Biochemist: The target is a bacterial 2'-5' RNA ligase family protein: MDQLSALACQSVMACTLPPHITLYSEPLDGAPDASQEQVIDRLQKLADCRQPVQLWPKAIEATRIYTQSLVLRFNTGARAELFPWFIQLRQRSASDCGYRLDPHLSLLYCQDTLERRQELAQRLPLPEGPLLFHRISAVTHPLTINGPADIAACFTIHTCSLS

The starting nanobody, numbered sequentially along its chain, is: QVQLQESGGGLVQAGGSLRLSCAASGRISDSYVMGWFRQAPGKEREFVATVDWDRGRTVYADFVKGRFTLSRDNAKNMVYLQMNSLKPEDTAVYYCGAVDFDDDSEDGTNELYWGQGTQVTVSS

The two are predicted to dock like this:
Amino acid sequence: MDQLSALACQSVMACTLPPHITLYSEPLDGAPDASQEQVIDRLQKLADCRQPVQLWPKAIEATRIYTQSLVLRFNTGARAELFPWFIQLRQRSASDCGYRLDPHLSLLYCQDTLERRQELAQRLPLPEGPLLFHRISAVTHPLTINGPADIAACFTIHTCSLS
Amino acid sequence: QVQLQESGGGLVQAGGSLRLSCAASGRISDSYVMGWFRQAPGKEREFVATVDWDRGRTVYADFVKGRFTLSRDNAKNMVYLQMNSLKPEDTAVYYCGAVDFDDDSEDGTNELYWGQGTQVTVSS
């Protein structure tokens, strides 16, 4: 089942996923106003009068999840910073399953063992200072992303710049 | 479960001030974000100000422009909104909201709680 997700992005790369934070995700079948035109209009309204998202790195972690093979976690305040975005997106969702806001940025996708991912995570330097996310995007993608073919199936409907 | 109760709304002249209070009953942990939202007739509910319960970081909507100040009292499970320099555009029902972002529920969703709302009316 394909998903419709709203992402906060650091840069624009057409047809690819830039480094991003997922703000909200819902099943495409259950998304209200899921026509491409309606998605674009909603994204533009959401972006109006909003500043770039600014988050401070806390730690790099390894997980067993392919899309979170190596992830960057963020300091306190990330949830308060993202909550206004999350709640506006959730208020318009018809989905009962909801999306759990879990601020993270995927650094790389790999299929190595958890042990090797953990070894790599220990060697990577934590970025200093805040990361800025200047754009928000609406993207469709497979519910399950287990490899590069699933990444290739992602499609950006629209991207808005934040002031 | 968390229950939220707002108070402090009323009628005030433009340029005046009001202080809204939100009392939370139940356990508020460090994983919560609480705050104020408002809804004018015919409009969607919009964000006003939020606070992270862990460290007290506050975020304000751009239209606030320094006129409103969010504060909290963790010992009393209270969140306040001091509203100064009120304008007729601020007329709305003001809701206290809370989200638990570190929810261990089996369904994996963030639980969202709303109060009943308190009316603020600003006259010219």

Every structure and every verdict on binding here comes from computation, not experiment.

With the starting design as the reference, what does S31→K + F101→L do?

Structural biologist: It is predicted to weaken binding. In the reference, F101 in CDR3 rests against target R79, F83, F86 and L101, while S31 in CDR1 only grazes target R79. Leucine may fill that largely hydrophobic patch less well, but the variant cannot be placed reliably.

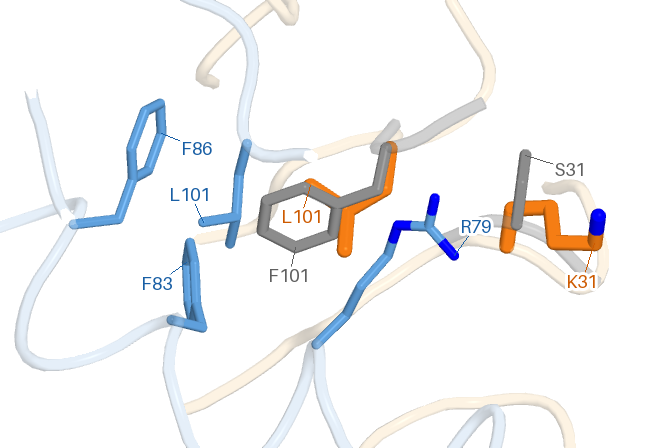
F101→L + S31→K near target R79, F83, F86 and L101, with old side chains gray, new ones orange and target residues blue. In every panel, a dashed line is a polar contact in that particular model; the text follows the consensus of the predictions, so the two can differ.

Biochemist: And V33→A + F101→Y?

Structural biologist: That scores below the reference, with no dependable pose. Binder V33 in CDR1 contacts target R79, A80 and F83. Alanine offers less surface there, and tyrosine adds a hydroxyl near nonpolar residues, so either mutation could be responsible.

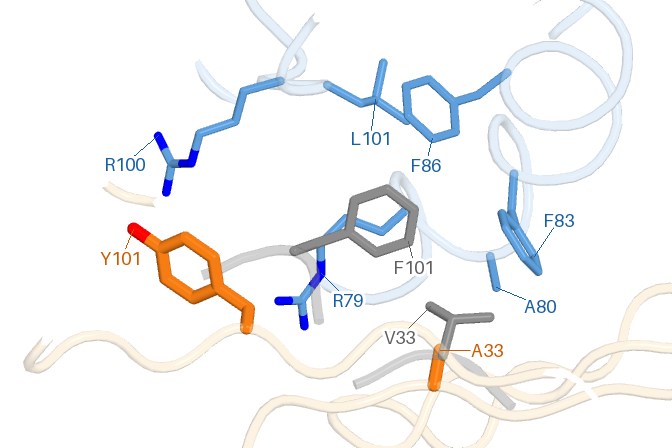
F101→Y + V33→A, laid onto the earlier pose, near target R79, A80, F83 and F86.

Biochemist: What about F101→Y + D102→I?

Structural biologist: The pair is predicted to destabilize the complex, and its placement is uncertain. Binder D102 only brushes target R100, though its charge may suit that arginine. The recurring tyrosine is also a suspect.

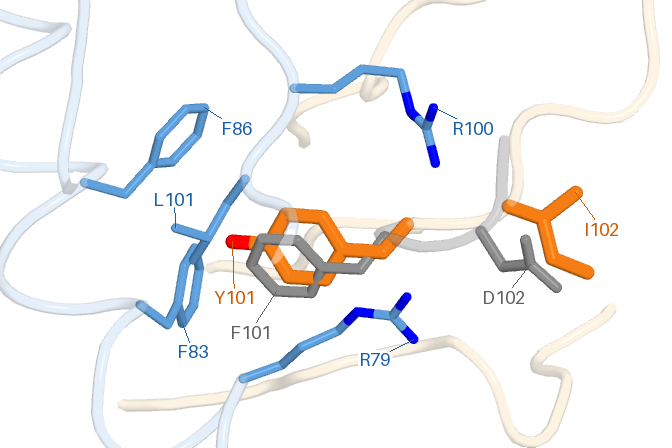
F101→Y + D102→I near target R79, F83, F86, R100 and L101.

Biochemist: How does T109→M + L112→E fare?

Structural biologist: It scores about level with the reference, which stays. In CDR3, methionine keeps threonine's contact with target G98 and reaches target R90. Glutamate trades leucine's packing against target I87 and R90 for a salt bridge to that arginine, while binder N110 loses its backbone hydrogen bond to it. Gains and losses may cancel.

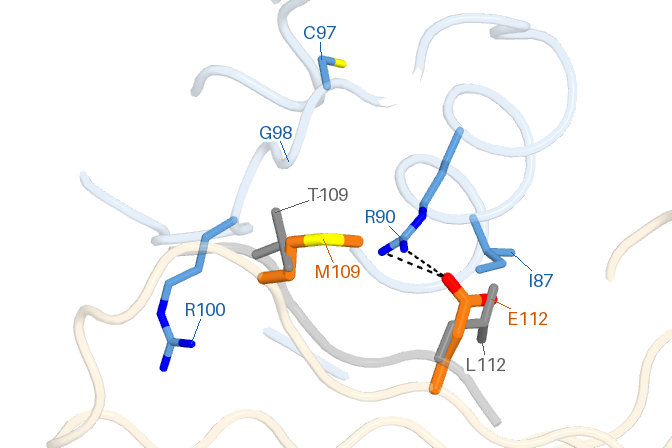
T109→M + L112→E near target I87, R90 and G98.

Biochemist: And S31→I + F101→I?

Structural biologist: This is expected to be a weaker binder. There is no trustworthy pose, but isoleucine keeps binder position 101 hydrophobic, so the ring's size or flatness may matter. The mutation at 31 prevents a firm conclusion.

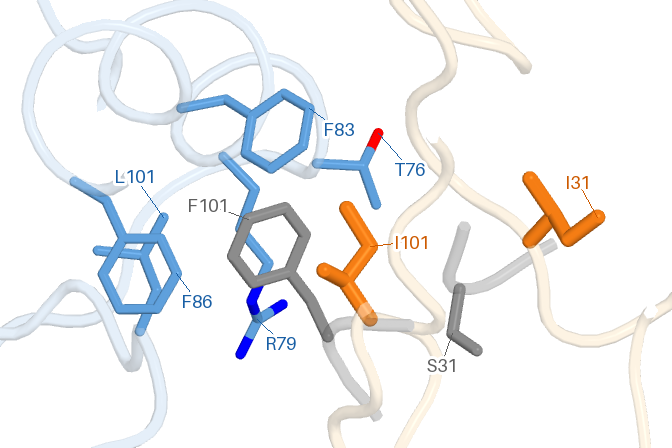
F101→I + S31→I near target T76, R79, F83, F86 and L101.

Biochemist: What comes of F101→L + L112→P?

Structural biologist: It is predicted to be harmful, again without a reliable pose. Besides the lost ring, proline removes the leucine lying against target I87 and R90, and could distort the CDR3 backbone.

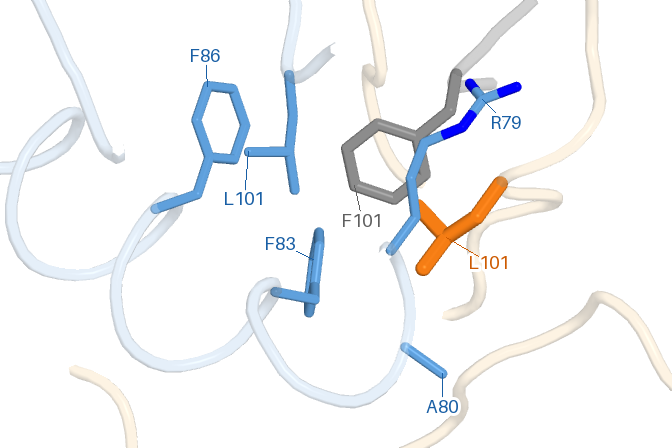
F101→L near target R79, A80, F83, F86 and L101.

Biochemist: What about E106→D alone?

Structural biologist: It is predicted to be harmless but brings no gain, so the reference stands. Neither acid makes lasting contact with the target from this CDR3 position.

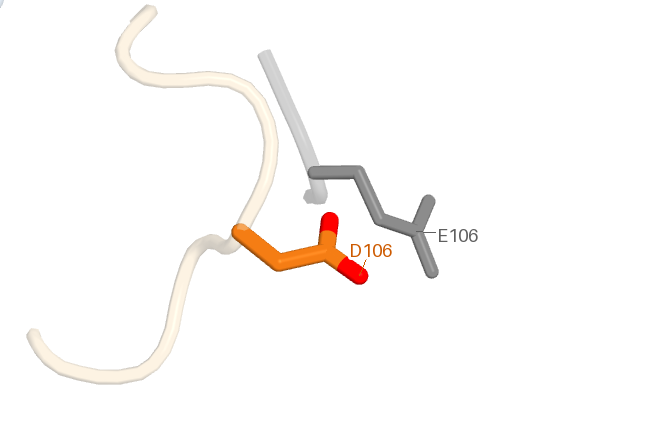
E106→D, with the old binder laid onto the new pose and no target residue close enough to draw.

Biochemist: And D103→N + N110→R?

Structural biologist: That is predicted to weaken binding, and leaves the pose unresolved. Binder D103 hardly meets target R100, but N110 lies against target F86 and R100 and makes backbone-mediated hydrogen bonds with target R90 and L101. A long arginine plausibly disrupts this fit, although the round does not separate the mutations.

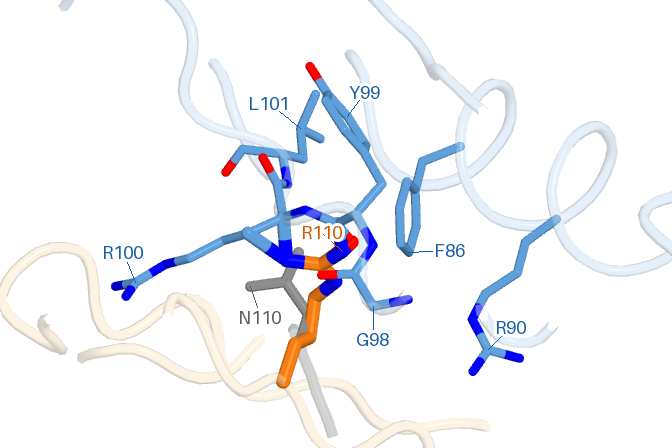
N110→R near target F86, R90, R100 and L101.

Biochemist: What does D30→G + S31→R do in CDR1?

Structural biologist: Predicted binding is about unchanged, and the reference stays. The old residues skim target R79, and the new ones make no steady contact. Binder R55 gains a hydrogen bond to target T76, and binder R57 packs against target E81, without evident benefit.

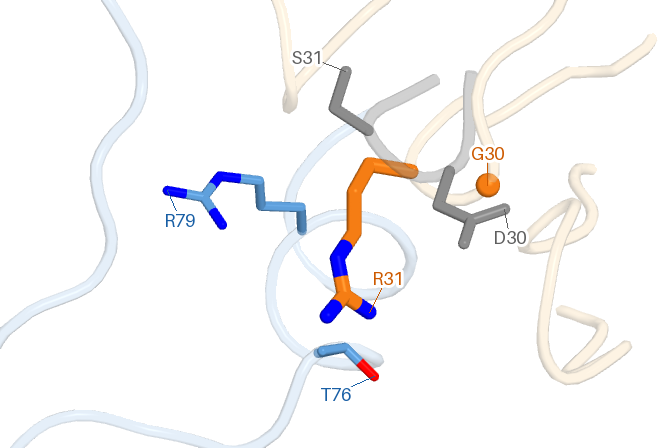
S31→R + D30→G near target T76 and R79.

Biochemist: How about V99→L + E111→K?

Structural biologist: This is predicted to stabilize the complex and becomes the reference. Binder V99 in CDR3 touches target F83, and the longer leucine also reaches target F86. Binder D102 gains a backbone hydrogen bond to target R100. Position 111 makes no steady contact either way, so better packing is a plausible cause, though the charge reversal may contribute.

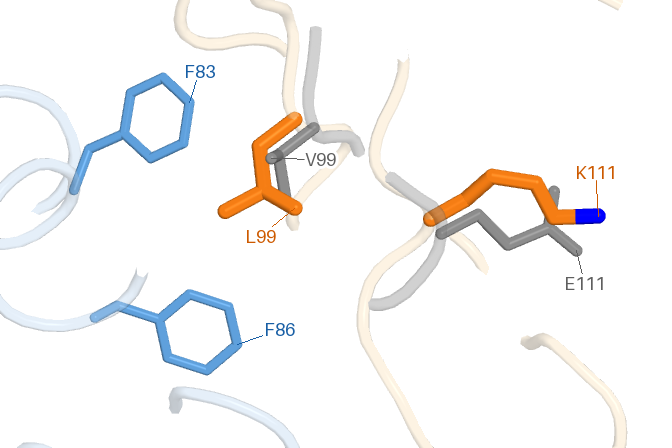
V99→L + E111→K with target F83 and F86.

Biochemist: And R57→N + L112→F?

Structural biologist: It scores below the new reference. In CDR2, R57 lies against target W56 and G77 and forms a salt bridge with target E81; asparagine keeps only G77. Binder L112 now touches target F83, I87 and R90; phenylalanine keeps only I87. Binder F101 regains target F83, apparently too little compensation.

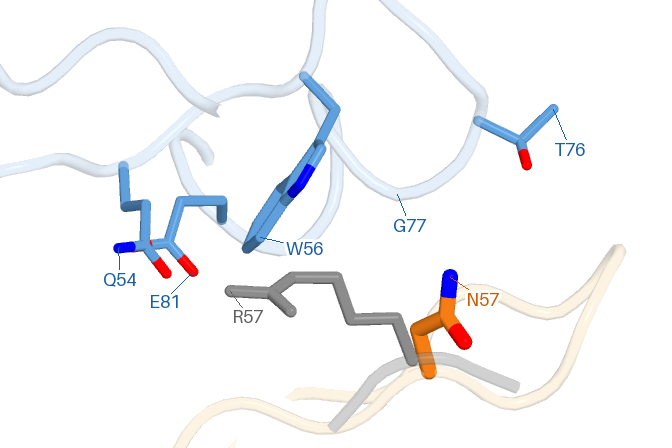
R57→N near target W56, G77 and E81.

Biochemist: What about E106→D + T109→P?

Structural biologist: The pair is predicted to strengthen binding and is carried forward. Proline keeps the contact with target G98, and backbone hydrogen bonds appear from binder D30 to target R79 and from binder G108 to target R100. Since E106→D is neutral in an earlier background and still makes no steady contact, I suspect proline, which may favorably restrict the loop.

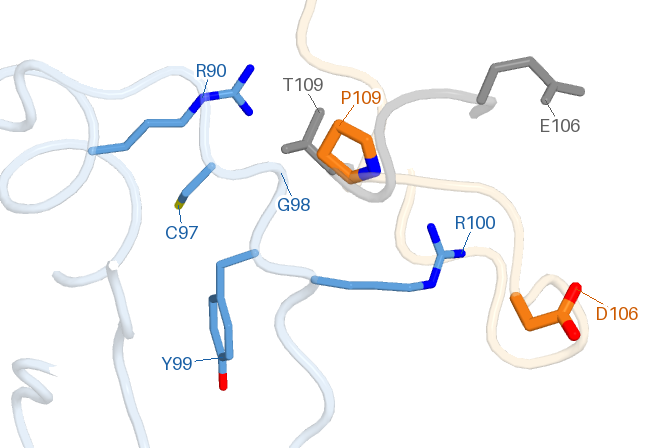
T109→P + E106→D with target R90, G98 and R100.

Biochemist: And R57→H?

Structural biologist: It is expected to be a much stronger binder and becomes the reference. Histidine keeps target W56 and G77, and replaces the salt bridge to target E81 with packing and a hydrogen bond. Binder E44 gains a salt bridge to target R42, and binder T50 and D52 settle against target A80 and G77, respectively, though binder N110 loses its backbone bond to target R90. The compact ring may let CDR2 sit closer.

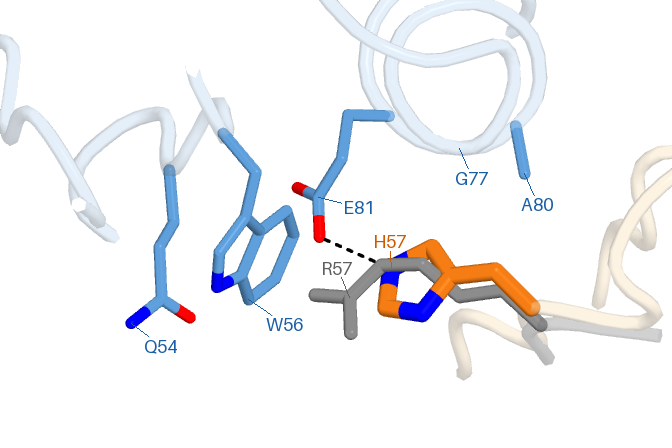
R57→H near target W56, G77, A80 and E81.

Biochemist: What does V59→Q do?

Structural biologist: It is predicted to destabilize the complex severely. This CDR2 valine packs against target A80 and E81. Glutamine hydrogen-bonds to E81 but loses A80, and the contacts just gained by binder E44, T50 and D52 vanish, although N110 recovers its bond. A longer polar side chain seems to spoil the close fit.

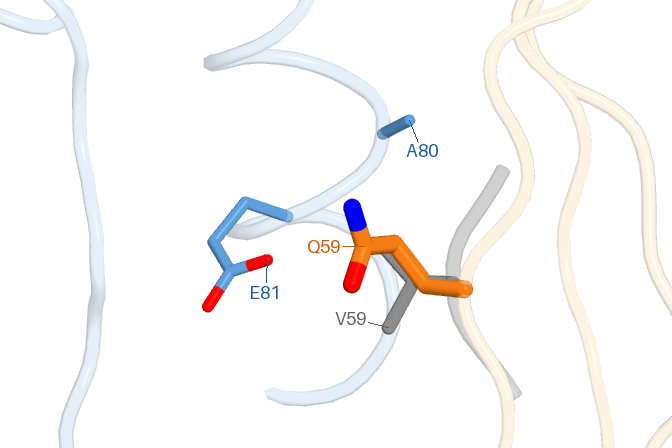
V59→Q near target A80 and E81.

Biochemist: And V51→Q + G97→L?

Structural biologist: That is predicted to be harmful. Binder position 51 remains marginal to target A80, while leucine at the base of CDR3 reaches target F83 and I87. Binder D52 and D103 gain salt bridges to target R79 and R100, but binder T50 loses packing against target A80 and P84, and D52 against target G77. Added bulk may displace CDR2.

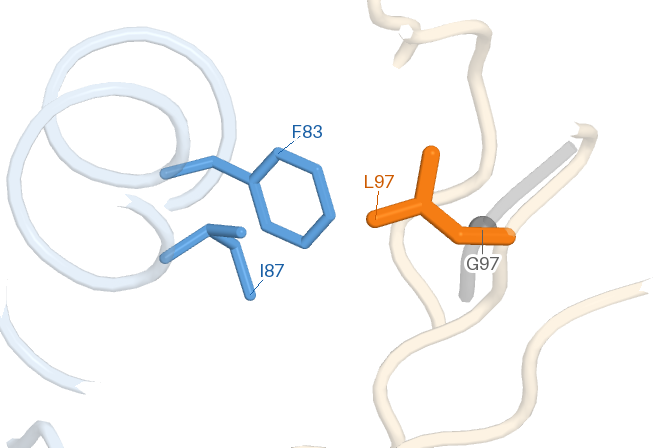
G97→L near target F83 and I87.

Biochemist: How does D107→S + L112→E fare?

Structural biologist: It is predicted to be harmless, no more, and is not kept. Serine loses a glancing contact with target R100. Glutamate exchanges packing against target F83, I87 and R90 for a salt bridge to R90, while binder E44 loses its bridge to target R42. The trade again looks roughly even.

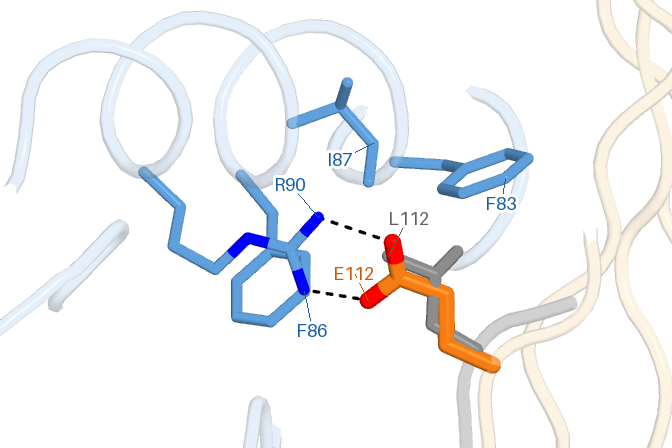
L112→E near target F83, F86, I87 and R90.

Biochemist: What about G35→T + A98→W?

Structural biologist: It scores far below the reference. Both small binder residues scarcely reach target F83; threonine now packs against it, while tryptophan finds no steady contact. Binder D52 gains a hydrogen bond to target G77, but binder D30 loses its bond to target R79, and binder E44 its bridge to target R42 and packing against target R92. Crowding within the nanobody may be the cause.

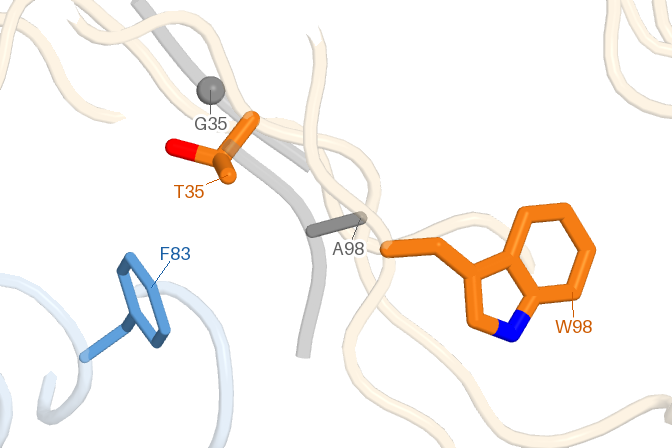
G35→T + A98→W with target F83.

Biochemist: And F101→L alone?

Structural biologist: It is predicted to weaken binding, so the reference stays. Phenylalanine and leucine both touch target R79 and L101 here, so the contacts do not explain the loss. The isolated mutation does support a role for the ring, as the paired rounds suggest.

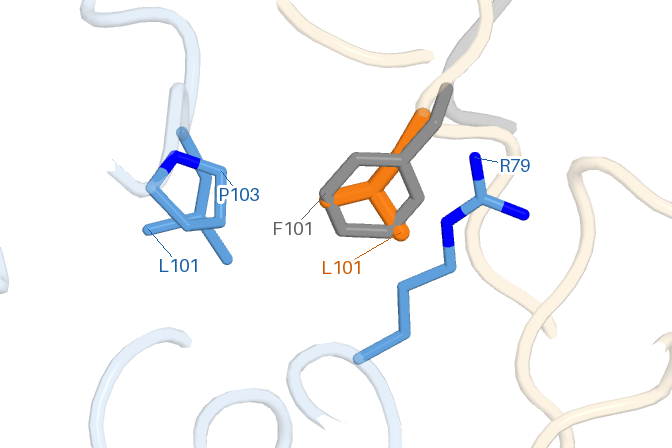
F101→L near target R79, L101 and P103.

Biochemist: Which design comes out best overall?

Structural biologist: The one carrying R57→H + V99→L + E106→D + T109→P + E111→K, expected to be a far stronger binder than the start: QVQLQESGGGLVQAGGSLRLSCAASGRISDSYVMGWFRQAPGKEREFVATVDWDRGHTVYADFVKGRFTLSRDNAKNMVYLQMNSLKPEDTAVYYCGALDFDDDSDDGPNKLYWGQGTQVTVSS

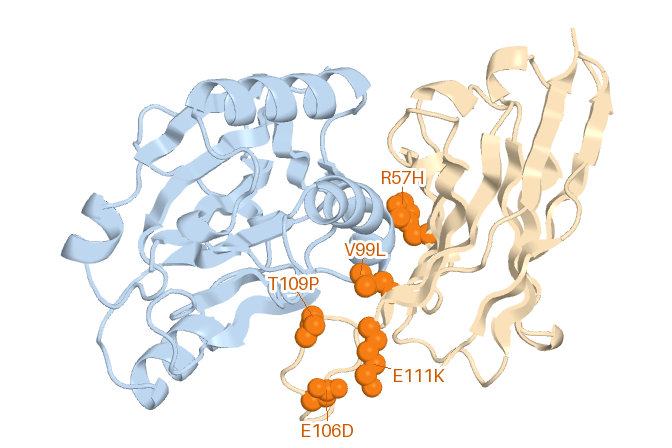
The whole final complex, with the target pale blue, the binder pale orange and side chains that differ from the start as orange spheres.

Biochemist: What does this target want from a binder?

Structural biologist: The predictions favor hydrophobic cover for the target's helical face at A80, F83, P84, F86 and I87, supplied by binder V33, F37, F47, T50, V59, L99, L112 and W114. Position 112 also appears to tolerate glutamate, which pairs with target R90. In CDR2, the clearest preferences are histidine at 57, against target W56, G77 and E81, and small, nonpolar valine at 59.

In CDR3, they favor phenylalanine at 101 and, less certainly, leucine at 99, with proline at 109 and asparagine at 110 along the target loop from G98 to L101. Framework E44 adds salt bridges to target R42 and R92.

They argue against replacing binder F101, since every variant doing so scores lower, and against glutamine at 59. Paired mutations also caution against enlarging binder G35, G97 or A98. A new contact seems a poor bargain when it costs the close fit of its neighbors.